Client: What chemical problem does this site on bacterial mannose-6-phosphate isomerase pose?

Consultant: Its strands and loops mix hydrophobic side chains with acids and arginines, so a binder must cover greasy patches while giving polar partners to the charges it buries. Every effect on binding discussed here, like every structure, is computed rather than measured.

Client: Here is the target: MSEKTPLEAGYGAGIIEDVRPWGKFRRFPHGDAGSIKIITVEPGGRLSLQFHDGRAEFWVVLDAGLEITVGDRVWLAAPNEEVVIPRRVPHRLRNVGRAAARILEIWIGRSAESDIVRLSDDYGRK

And the starting antibody Fv: VH: EVQLVQSGAEVKKPGASVKVSCKASGYTFDYYAIHWVRQAPGQGLEWIGGIFPEIGIPFYRRKFQGRVTMTADTSTSTVYMELSSLRSEDTAVYYCARVDRKYRGGFGYWGQGTLVTVSS VL: DVQVTQSPSSLSASVGDRVTITCRSSQNVSIRYGLSTLSWYLHKPGKAPQLLIYEISNRASGVPDRFSGSGSGTDFTLTISSLQPEDFATYYCQQKDYIYSTFGQGTKVEIK

The predicted pose of the binder on its target:
């Protein structure tokens, strides 16, 4: 398995919280991001275990019900939980709830289909 | 109920290999890595490595790279750890372990241990 | 490689004593973002290790409240507020960096 790099370890430190009279916002580092997406997982849905050579990922959990795998760690994530996935660390999402559940995913580093290593794929792709 | 049941004690000579099994039950085998930890007499716990059964990919502590091979058989829900070129300092109780989802990375489930004795 | 050092290596104590064990990691432990964690285990001869504390300070199910964990950064502490007869054992801290684990060398708690 891959080791963490300084970029991946430092991503969270680049998050800026800015307080305004009406409230606040959090800004996530974006200079090198290749993609930002919201992944919706239907009840009982499971993404394949995978890892990437060329990118790390930062996740923000939006809804309850998601079981997250990062490396060997498996847990039920709470809404608003933030997770760093270093390059070459296996990861997976599974919806163990009864409603669709979402996660915001930010790619750190370059992003291409050639970077995806799918060793197990529930949907028949290798 | 999650259970990890290991194979029995082994006596080996220096230079041989040993293969210890860990049969998992009570959960979906593919969903969790299985780790191996040993304790030599009078010594502390030492993490060796583990394996992701779903993808068949092991990960090892650097010290053991080249001497250890971990494999998984999903049809029998069993992982194996093989340690080669055995030395007397490899005499230890070997445990398999799995994280518990409730404990955020803590090893909440352990096998009963397998004594491996390496002696001339 | 991450180094994890416990102190003391052994200690003698009586039932009812307060016991404090320290753990120092050569690498900063940050549980935020799922990057790393630190756990404590109890180990008795002839038995498998038992998880006591996860994520620095949380007791595993069934662990009595006399056990507590604290710390941050590189320095961590396990405290047993009033030692009981069943607490004479060897205690280990475990630093975990994603999938890679490092155990401390252990602290043996013996009856005085």
């Amino acid at each position: 398995m891959s080791e963490k790099t300084p970029l991946e370890a430092g991503y969270g430190a680049g998050i800026i919280e800015d307080v305004r009279p009406w409230g606040k916002f959090r800004r996530f580092p974006h200079g090198d991001a290749g993609s930002i997406k919201i992944i919706t997982v239907e009840p009982g849905g499971r993404l394949s275990l995978q890892f990437h050579d060329g990118r790390a990922e930062f996740w923000v959990v939006l809804d309850a019900g998601l079981e997250i795998t990062v490396g060997d760690r498996v847990w039920l994530a709470a809404p608003n939980e933030e997770v760093v996935i270093p390059r070459r660390v296996p990861h997976r999402l599974r919806n163990v709830g009864r409603a669709a559940a979402r996660i915001l995913e930010i790619w750190i580093g370059r992003s291409a289909e050639s970077d995806i290593v799918r060793l197990s794929d529930d949907y028949g792709r290798k | 109920e999650v259970q990890l049941v290991q194979s029995g004690a082994e006596v080996k000579k220096p230079g041989a290999s040993v293969k210890v099994s860990c049969k998992a039950s009570g959960y979906t085998f593919d969903y969790y890595a299985i780790h191996w930890v040993r304790q030599a007499p009078g010594q502390g716990l030492e993490w060796i490595g583990g394996i992701f059964p779903e993808i068949g990919i092991p990960f090892y502590r650097r010290k053991f790279q080249g001497r250890v091979t971990m494999t998984a058989d999903t049809s029998t829900s069993t992982v194996y750890m093989e340690l080669s070129s055995l030395r007397s300092e490899d005499t230890a109780v070997y445990y398999c372990a799995r994280v518990d989802r409730k404990y955020r990375g803590g090893f909440g489930y352990w096998g009963q241990g397998t004594l491996v004795t390496v002696s001339s | 490689d991450v180094q994890v050092t416990q102190s003391p290596s052994s200690l003698s104590a009586s039932v009812g004593d307060r016991v404090t064990i320290t753990c120092r990691s050569s690498q900063n432990v940050s549980i935020r973002y799922g990057l790393s964690t630190l756990s404590w285990y109890l180990h008795k001869p002839g038995k498998a290790p038992q998880l006591l504390i996860y994520e620095i300070s949380n007791r595993a199910s069934g662990v009595p409240d006399r056990f507590s964990g604290s710390g941050s950064g590189t320095d961590f502490t396990l405290t047993i507020s009033s030692l009981q007869p069943e607490d004479f054992a060897t205690y280990y801290c475990q630093q975990k960096d994603y999938i890679y684990s490092t155990f401390g060398q252990g602290t043996k708690v013996e009856i005085k």

Where does it sit?

Consultant: Numbering runs sequentially along each chain; binder residues carry VH or VL, and the rest are the target's. VH His35, VH Phe52 and VL Lys96 gather around Asp72 in a target loop. VH Glu54 faces Arg46 and Arg92, while VL Tyr33 lies along the strand bearing Val84.

Client: Is the VH Y32R variant a stronger or weaker binder than the start?

Consultant: Weaker, by prediction. The CDR-H1 tyrosine rests against Val74, whereas the arginine variant cannot be placed reliably. A ring probably suits that hydrophobic neighbour better than a charge.

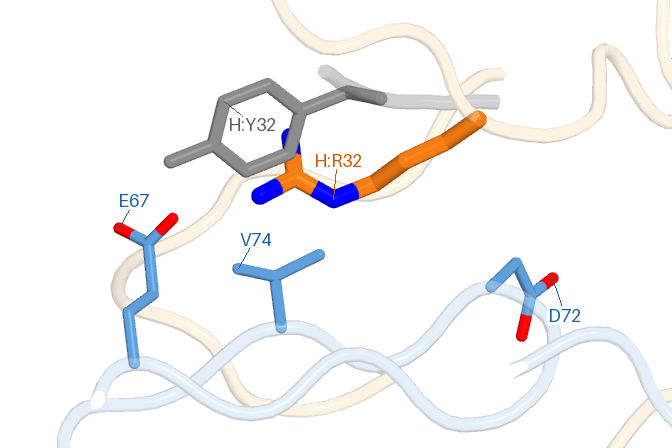
VH Y32R near Glu67, Asp72 and Val74, with the old side chain gray, the new one orange and target residues blue. Dashes in these pictures mark polar contacts in a single prediction; some don't hold up in repeat predictions, and the text doesn't count them.

Client: Does VH H35Y favour or disfavour binding?

Consultant: It is predicted to disfavour binding. This CDR-H1 histidine touches Asp72 and hydrogen-bonds to it. The variant's geometry is uncertain, but tyrosine may be too long to make that bond.

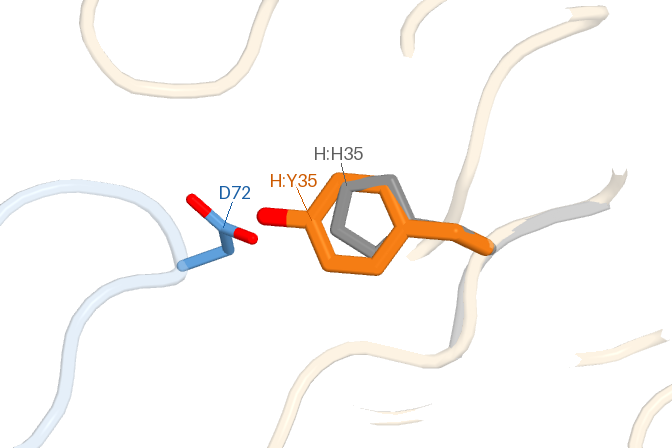
VH H35Y beside target Asp72.

Client: Tell me whether VL Y98E leaves binding better or worse.

Consultant: Neither; modelled binding looks about equal, so the start stays. Glutamate keeps the CDR-L3 tyrosine's contacts with Val70, Pro86 and Val89, adding a salt bridge to Lys4 and a backbone hydrogen bond with Asp72. However, VL Ile99 loses Gly71 and Asp72, perhaps cancelling those gains.

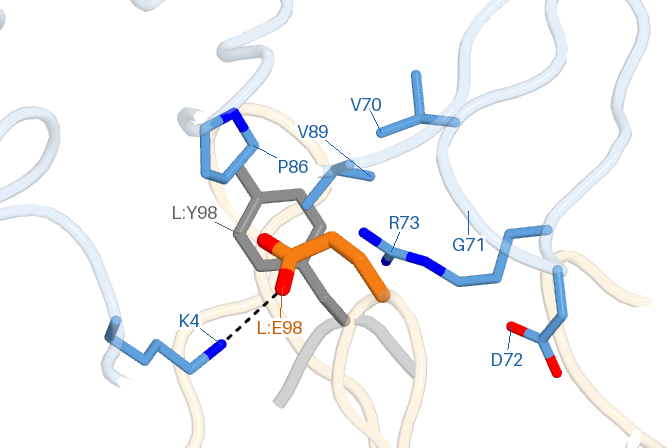
VL Y98E with target Lys4, Val70, Asp72, Pro86 and Val89.

Client: Is VH V99T likely to gain or lose affinity?

Consultant: It is expected to gain, and becomes the current lead. Valine in CDR-H3 simply lies against Asp72; threonine, similar in size, does so too and hydrogen-bonds to its backbone. VH Tyr31 also gains a hydrogen bond to Arg94. The new hydroxyl plausibly satisfies a polar group without crowding it.

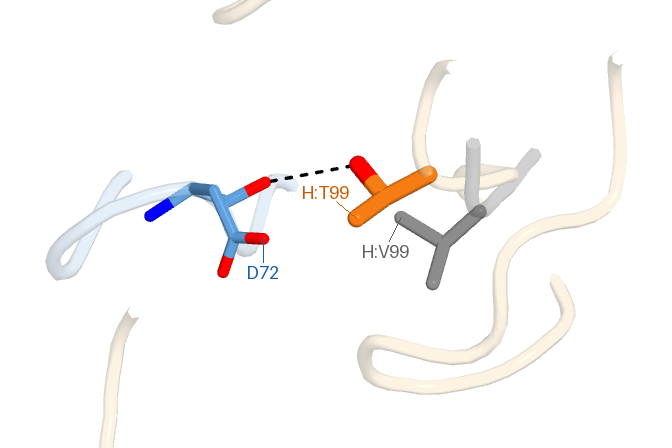
VH V99T beside target Asp72.

Client: Which better describes VL Y98W, stronger than the current lead or weaker?

Consultant: Neither; it is predicted to bind equivalently, so tyrosine stays. Tryptophan keeps Val89 but trades Val70, Pro86 and a hydrogen bond to the Val84 backbone for Gly71 and Pro90. The bigger ring seems only to shift the contact patch.

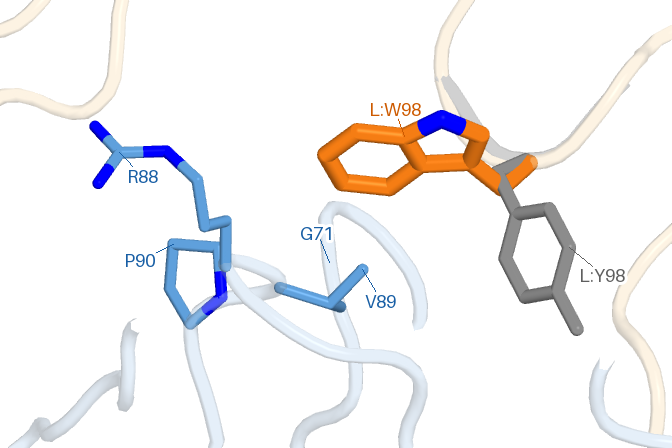
VL Y98W with target Gly71, Arg88, Val89 and Pro90.

Client: After VH I57K, how well does it bind?

Consultant: Probably better, the predictions say, and the swap is kept. Both residues touch Phe51 from CDR-H2. Elsewhere, VH Glu54 gains a hydrogen bond to the Leu49 backbone and VL Tyr98 packs against Val84, while VH Tyr31 loses its Arg94 bond and VL Ile99 leaves Asp72. Lysine offers a hydrocarbon stem with a water-friendly tip, but these contacts give no clear cause.

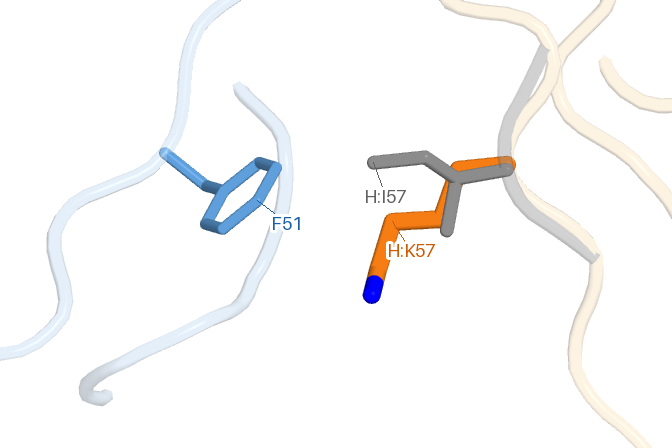
VH I57K beside target Phe51.

Client: Does VL I99E make a stronger or weaker binder?

Consultant: Stronger, as computed, so it joins the current lead. This CDR-L3 position now touches Asp72 instead of Gly71. That does not explain the gain, since neighbouring acids ordinarily repel.

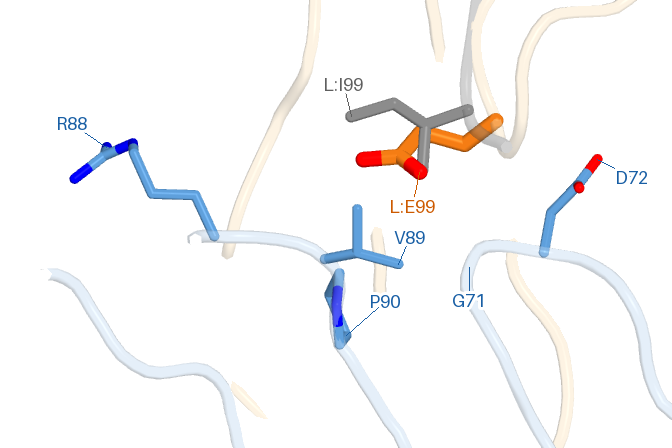
VL I99E with target Gly71, Asp72 and Arg88.

Client: Comment on whether VH E54F favours binding.

Consultant: It strongly disfavours predicted binding. The CDR-H2 glutamate forms a salt bridge with Arg92, touches Leu49 and hydrogen-bonds to that residue's backbone. No dependable structure emerges for the variant, but a phenyl ring can supply neither polar interaction.

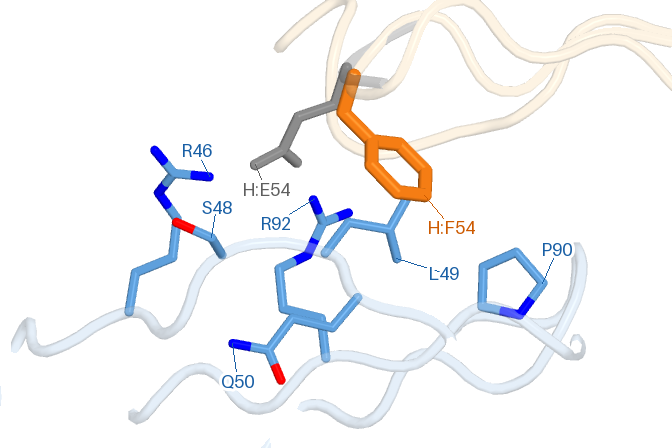
VH E54F with target Arg46, Leu49 and Arg92.

Client: Does VH Y32Q leave binding better or worse?

Consultant: Far worse, by prediction. Glutamine gives up Val74 and finds no lasting partner. Next door, VH Tyr31 loses its backbone hydrogen bond to Arg92 and its contact with Arg94, and VH His35 stops packing against Asp72. New contacts elsewhere, including VH Arg101 on Val74, apparently cannot compensate. The tyrosine may brace CDR-H1, which would also fit the arginine trial.

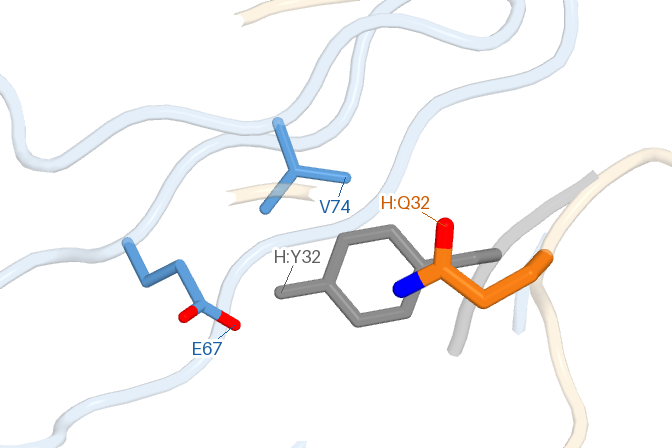
VH Y32Q with target Glu67 and Val74.

Client: Assess whether VL E99V gains or loses affinity.

Consultant: It is expected to lose a great deal. Valine keeps Asp72 and adds Gly71, but neighbouring VL Tyr98 shifts onto Gly71, losing Val70, Pro86 and its bond to the Val84 backbone. Since isoleucine also trails glutamate, branched hydrophobic residues may suit this loop position poorly.

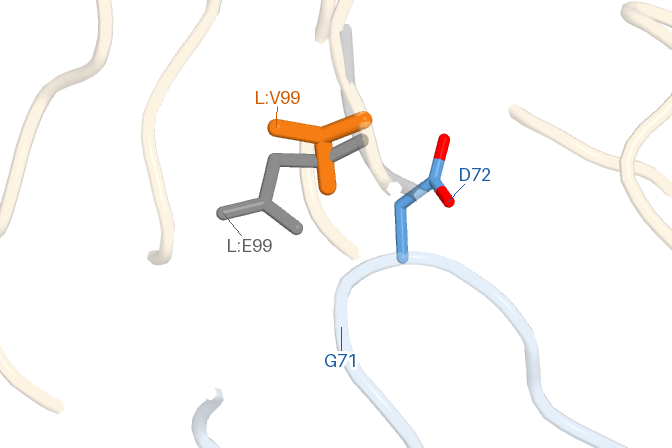
VL E99V with target Gly71 and Asp72.

Client: Is VH F52N better described as stronger or weaker?

Consultant: A weaker binder in the predictions. The CDR-H2 ring spans Leu49, Gly71, Asp72 and Pro90; asparagine retains only Leu49. Although VH Arg101 picks up Val74 and Trp75, the small polar residue probably leaves this space underfilled.

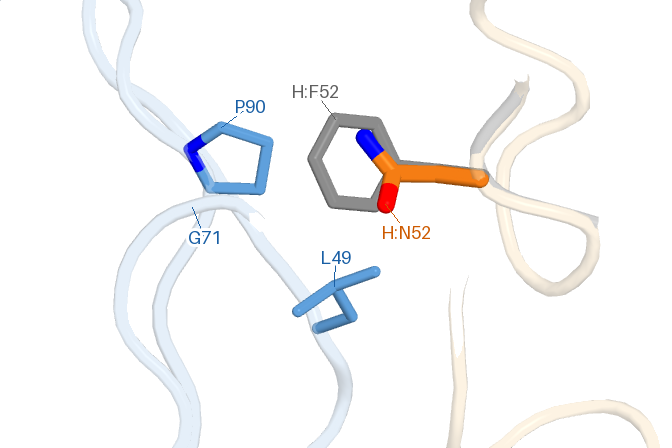
VH F52N with target Leu49, Gly71 and Pro90.

Client: How well does it bind after VL S30E?

Consultant: Probably less well, as modelled. Neither residue makes a persistent target contact from this CDR-L1 position. VL Glu99 loses Asp72 while VL Tyr98 gains a backbone hydrogen bond to it, so the effect looks indirect and its cause is unclear.

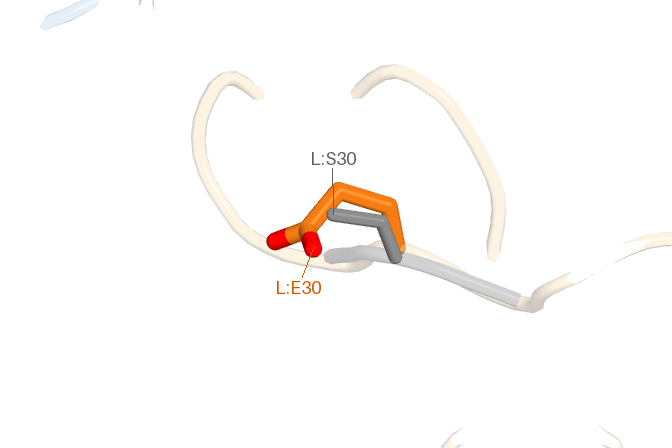
VL S30E, with no target residue near enough to draw.

Client: Is VH D30Q stronger or weaker than the current lead?

Consultant: Neither; it is computed to be about on par, and aspartate stays. Both residues only graze Arg92 from CDR-H1, suggesting that the charge matters little here.

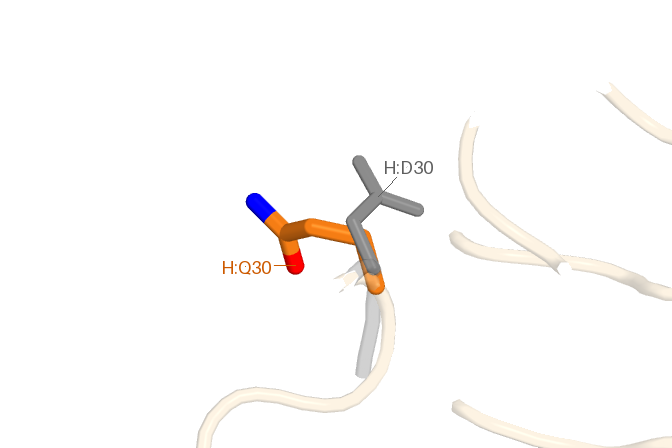
VH D30Q, with no target residue near enough to draw.

Client: Would VH E54Y favour or disfavour binding?

Consultant: It is predicted to disfavour binding heavily, and its placement is unresolved. Tyrosine can hydrogen-bond, but its bulky, neutral side chain seems a poor substitute for a carboxylate between Leu49 and Arg92.

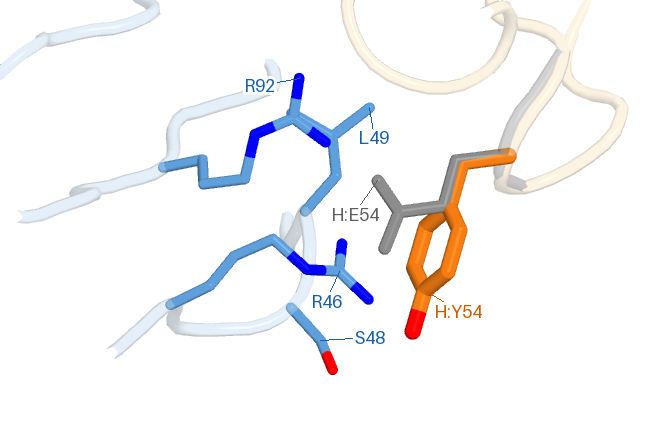
VH E54Y with target Arg46, Ser48, Leu49 and Arg92.

Client: Is binding better or worse with VL Y33F?

Consultant: Neither; predicted binding is about equal, and tyrosine stays. The CDR-L1 ring keeps Phe58, Glu82 and Val84, exchanging Val83 for Gly12 and Ile15. The hydrogen bond with Val84 runs between backbones and survives, so the hydroxyl appears dispensable.

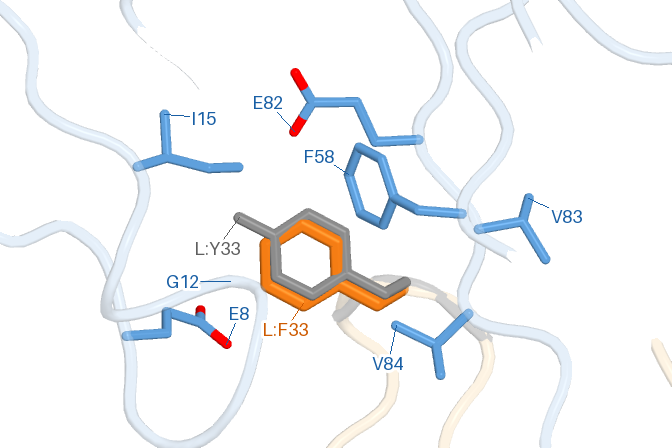
VL Y33F with target Gly12, Ile15, Phe58, Glu82, Val83 and Val84.

Client: Is VH E54L likely to gain or lose affinity?

Consultant: A large loss is expected, with no trustworthy arrangement to inspect. Leucine is nearer glutamate's size than the rings are, yet cannot pair with Arg92 or bond to the Leu49 backbone. That points to the missing carboxylate as the problem all three share.

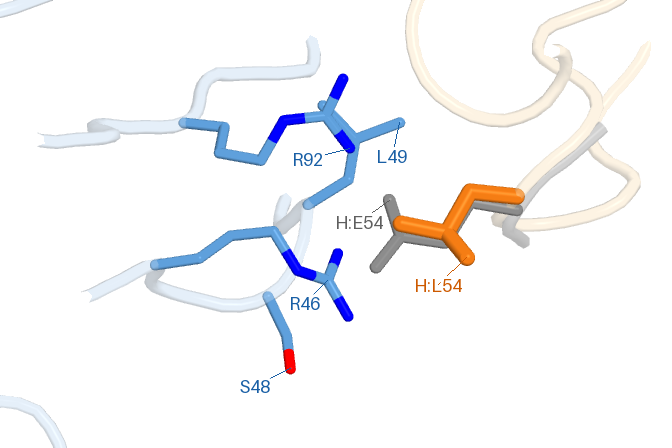
VH E54L with target Arg46, Ser48, Leu49 and Arg92.

Client: Which design ranks highest overall?

Consultant: The one carrying VH V99T/I57K and VL I99E. It is predicted to bind far better than the start, with a confidently modelled interface: VH: EVQLVQSGAEVKKPGASVKVSCKASGYTFDYYAIHWVRQAPGQGLEWIGGIFPEIGKPFYRRKFQGRVTMTADTSTSTVYMELSSLRSEDTAVYYCARTDRKYRGGFGYWGQGTLVTVSS VL: DVQVTQSPSSLSASVGDRVTITCRSSQNVSIRYGLSTLSWYLHKPGKAPQLLIYEISNRASGVPDRFSGSGSGTDFTLTISSLQPEDFATYYCQQKDYEYSTFGQGTKVEIK

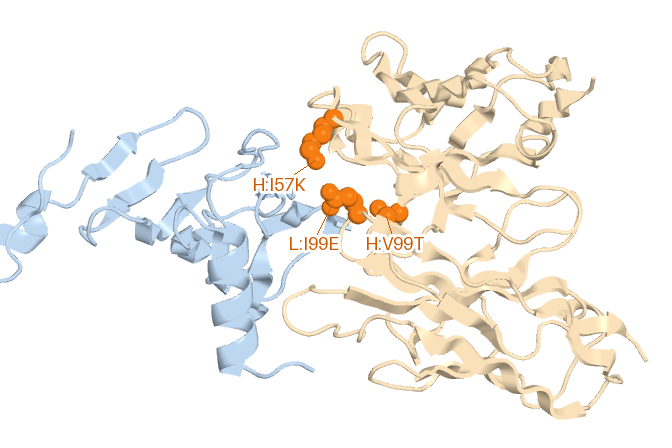
The whole complex, target pale blue and binder pale orange, with VH V99T/I57K and VL I99E as orange spheres.

Client: So what does this target want from a binder?

Consultant: The predictions favour polar partners around Asp72: histidine at VH 35, threonine at VH 99 for its backbone, and a salt bridge from VL Lys96, which no trial varies. They also favour glutamate at VH 54, facing Arg92 and the Leu49 backbone, and aromatic rings at VH 32 over Val74 and at VH 52 against Leu49 and Pro90. Lysine at VH 57 and glutamate at VL 99 are preferred for less evident reasons.

There is latitude at VL 98 and VH 30, and VL 33 takes tyrosine or phenylalanine. To preserve predicted affinity, avoid hydrophobic or aromatic residues at VH 54, flexible polar ones at VH 32, a small polar one at VH 52, tyrosine at VH 35, valine at VL 99 and glutamate at VL 30.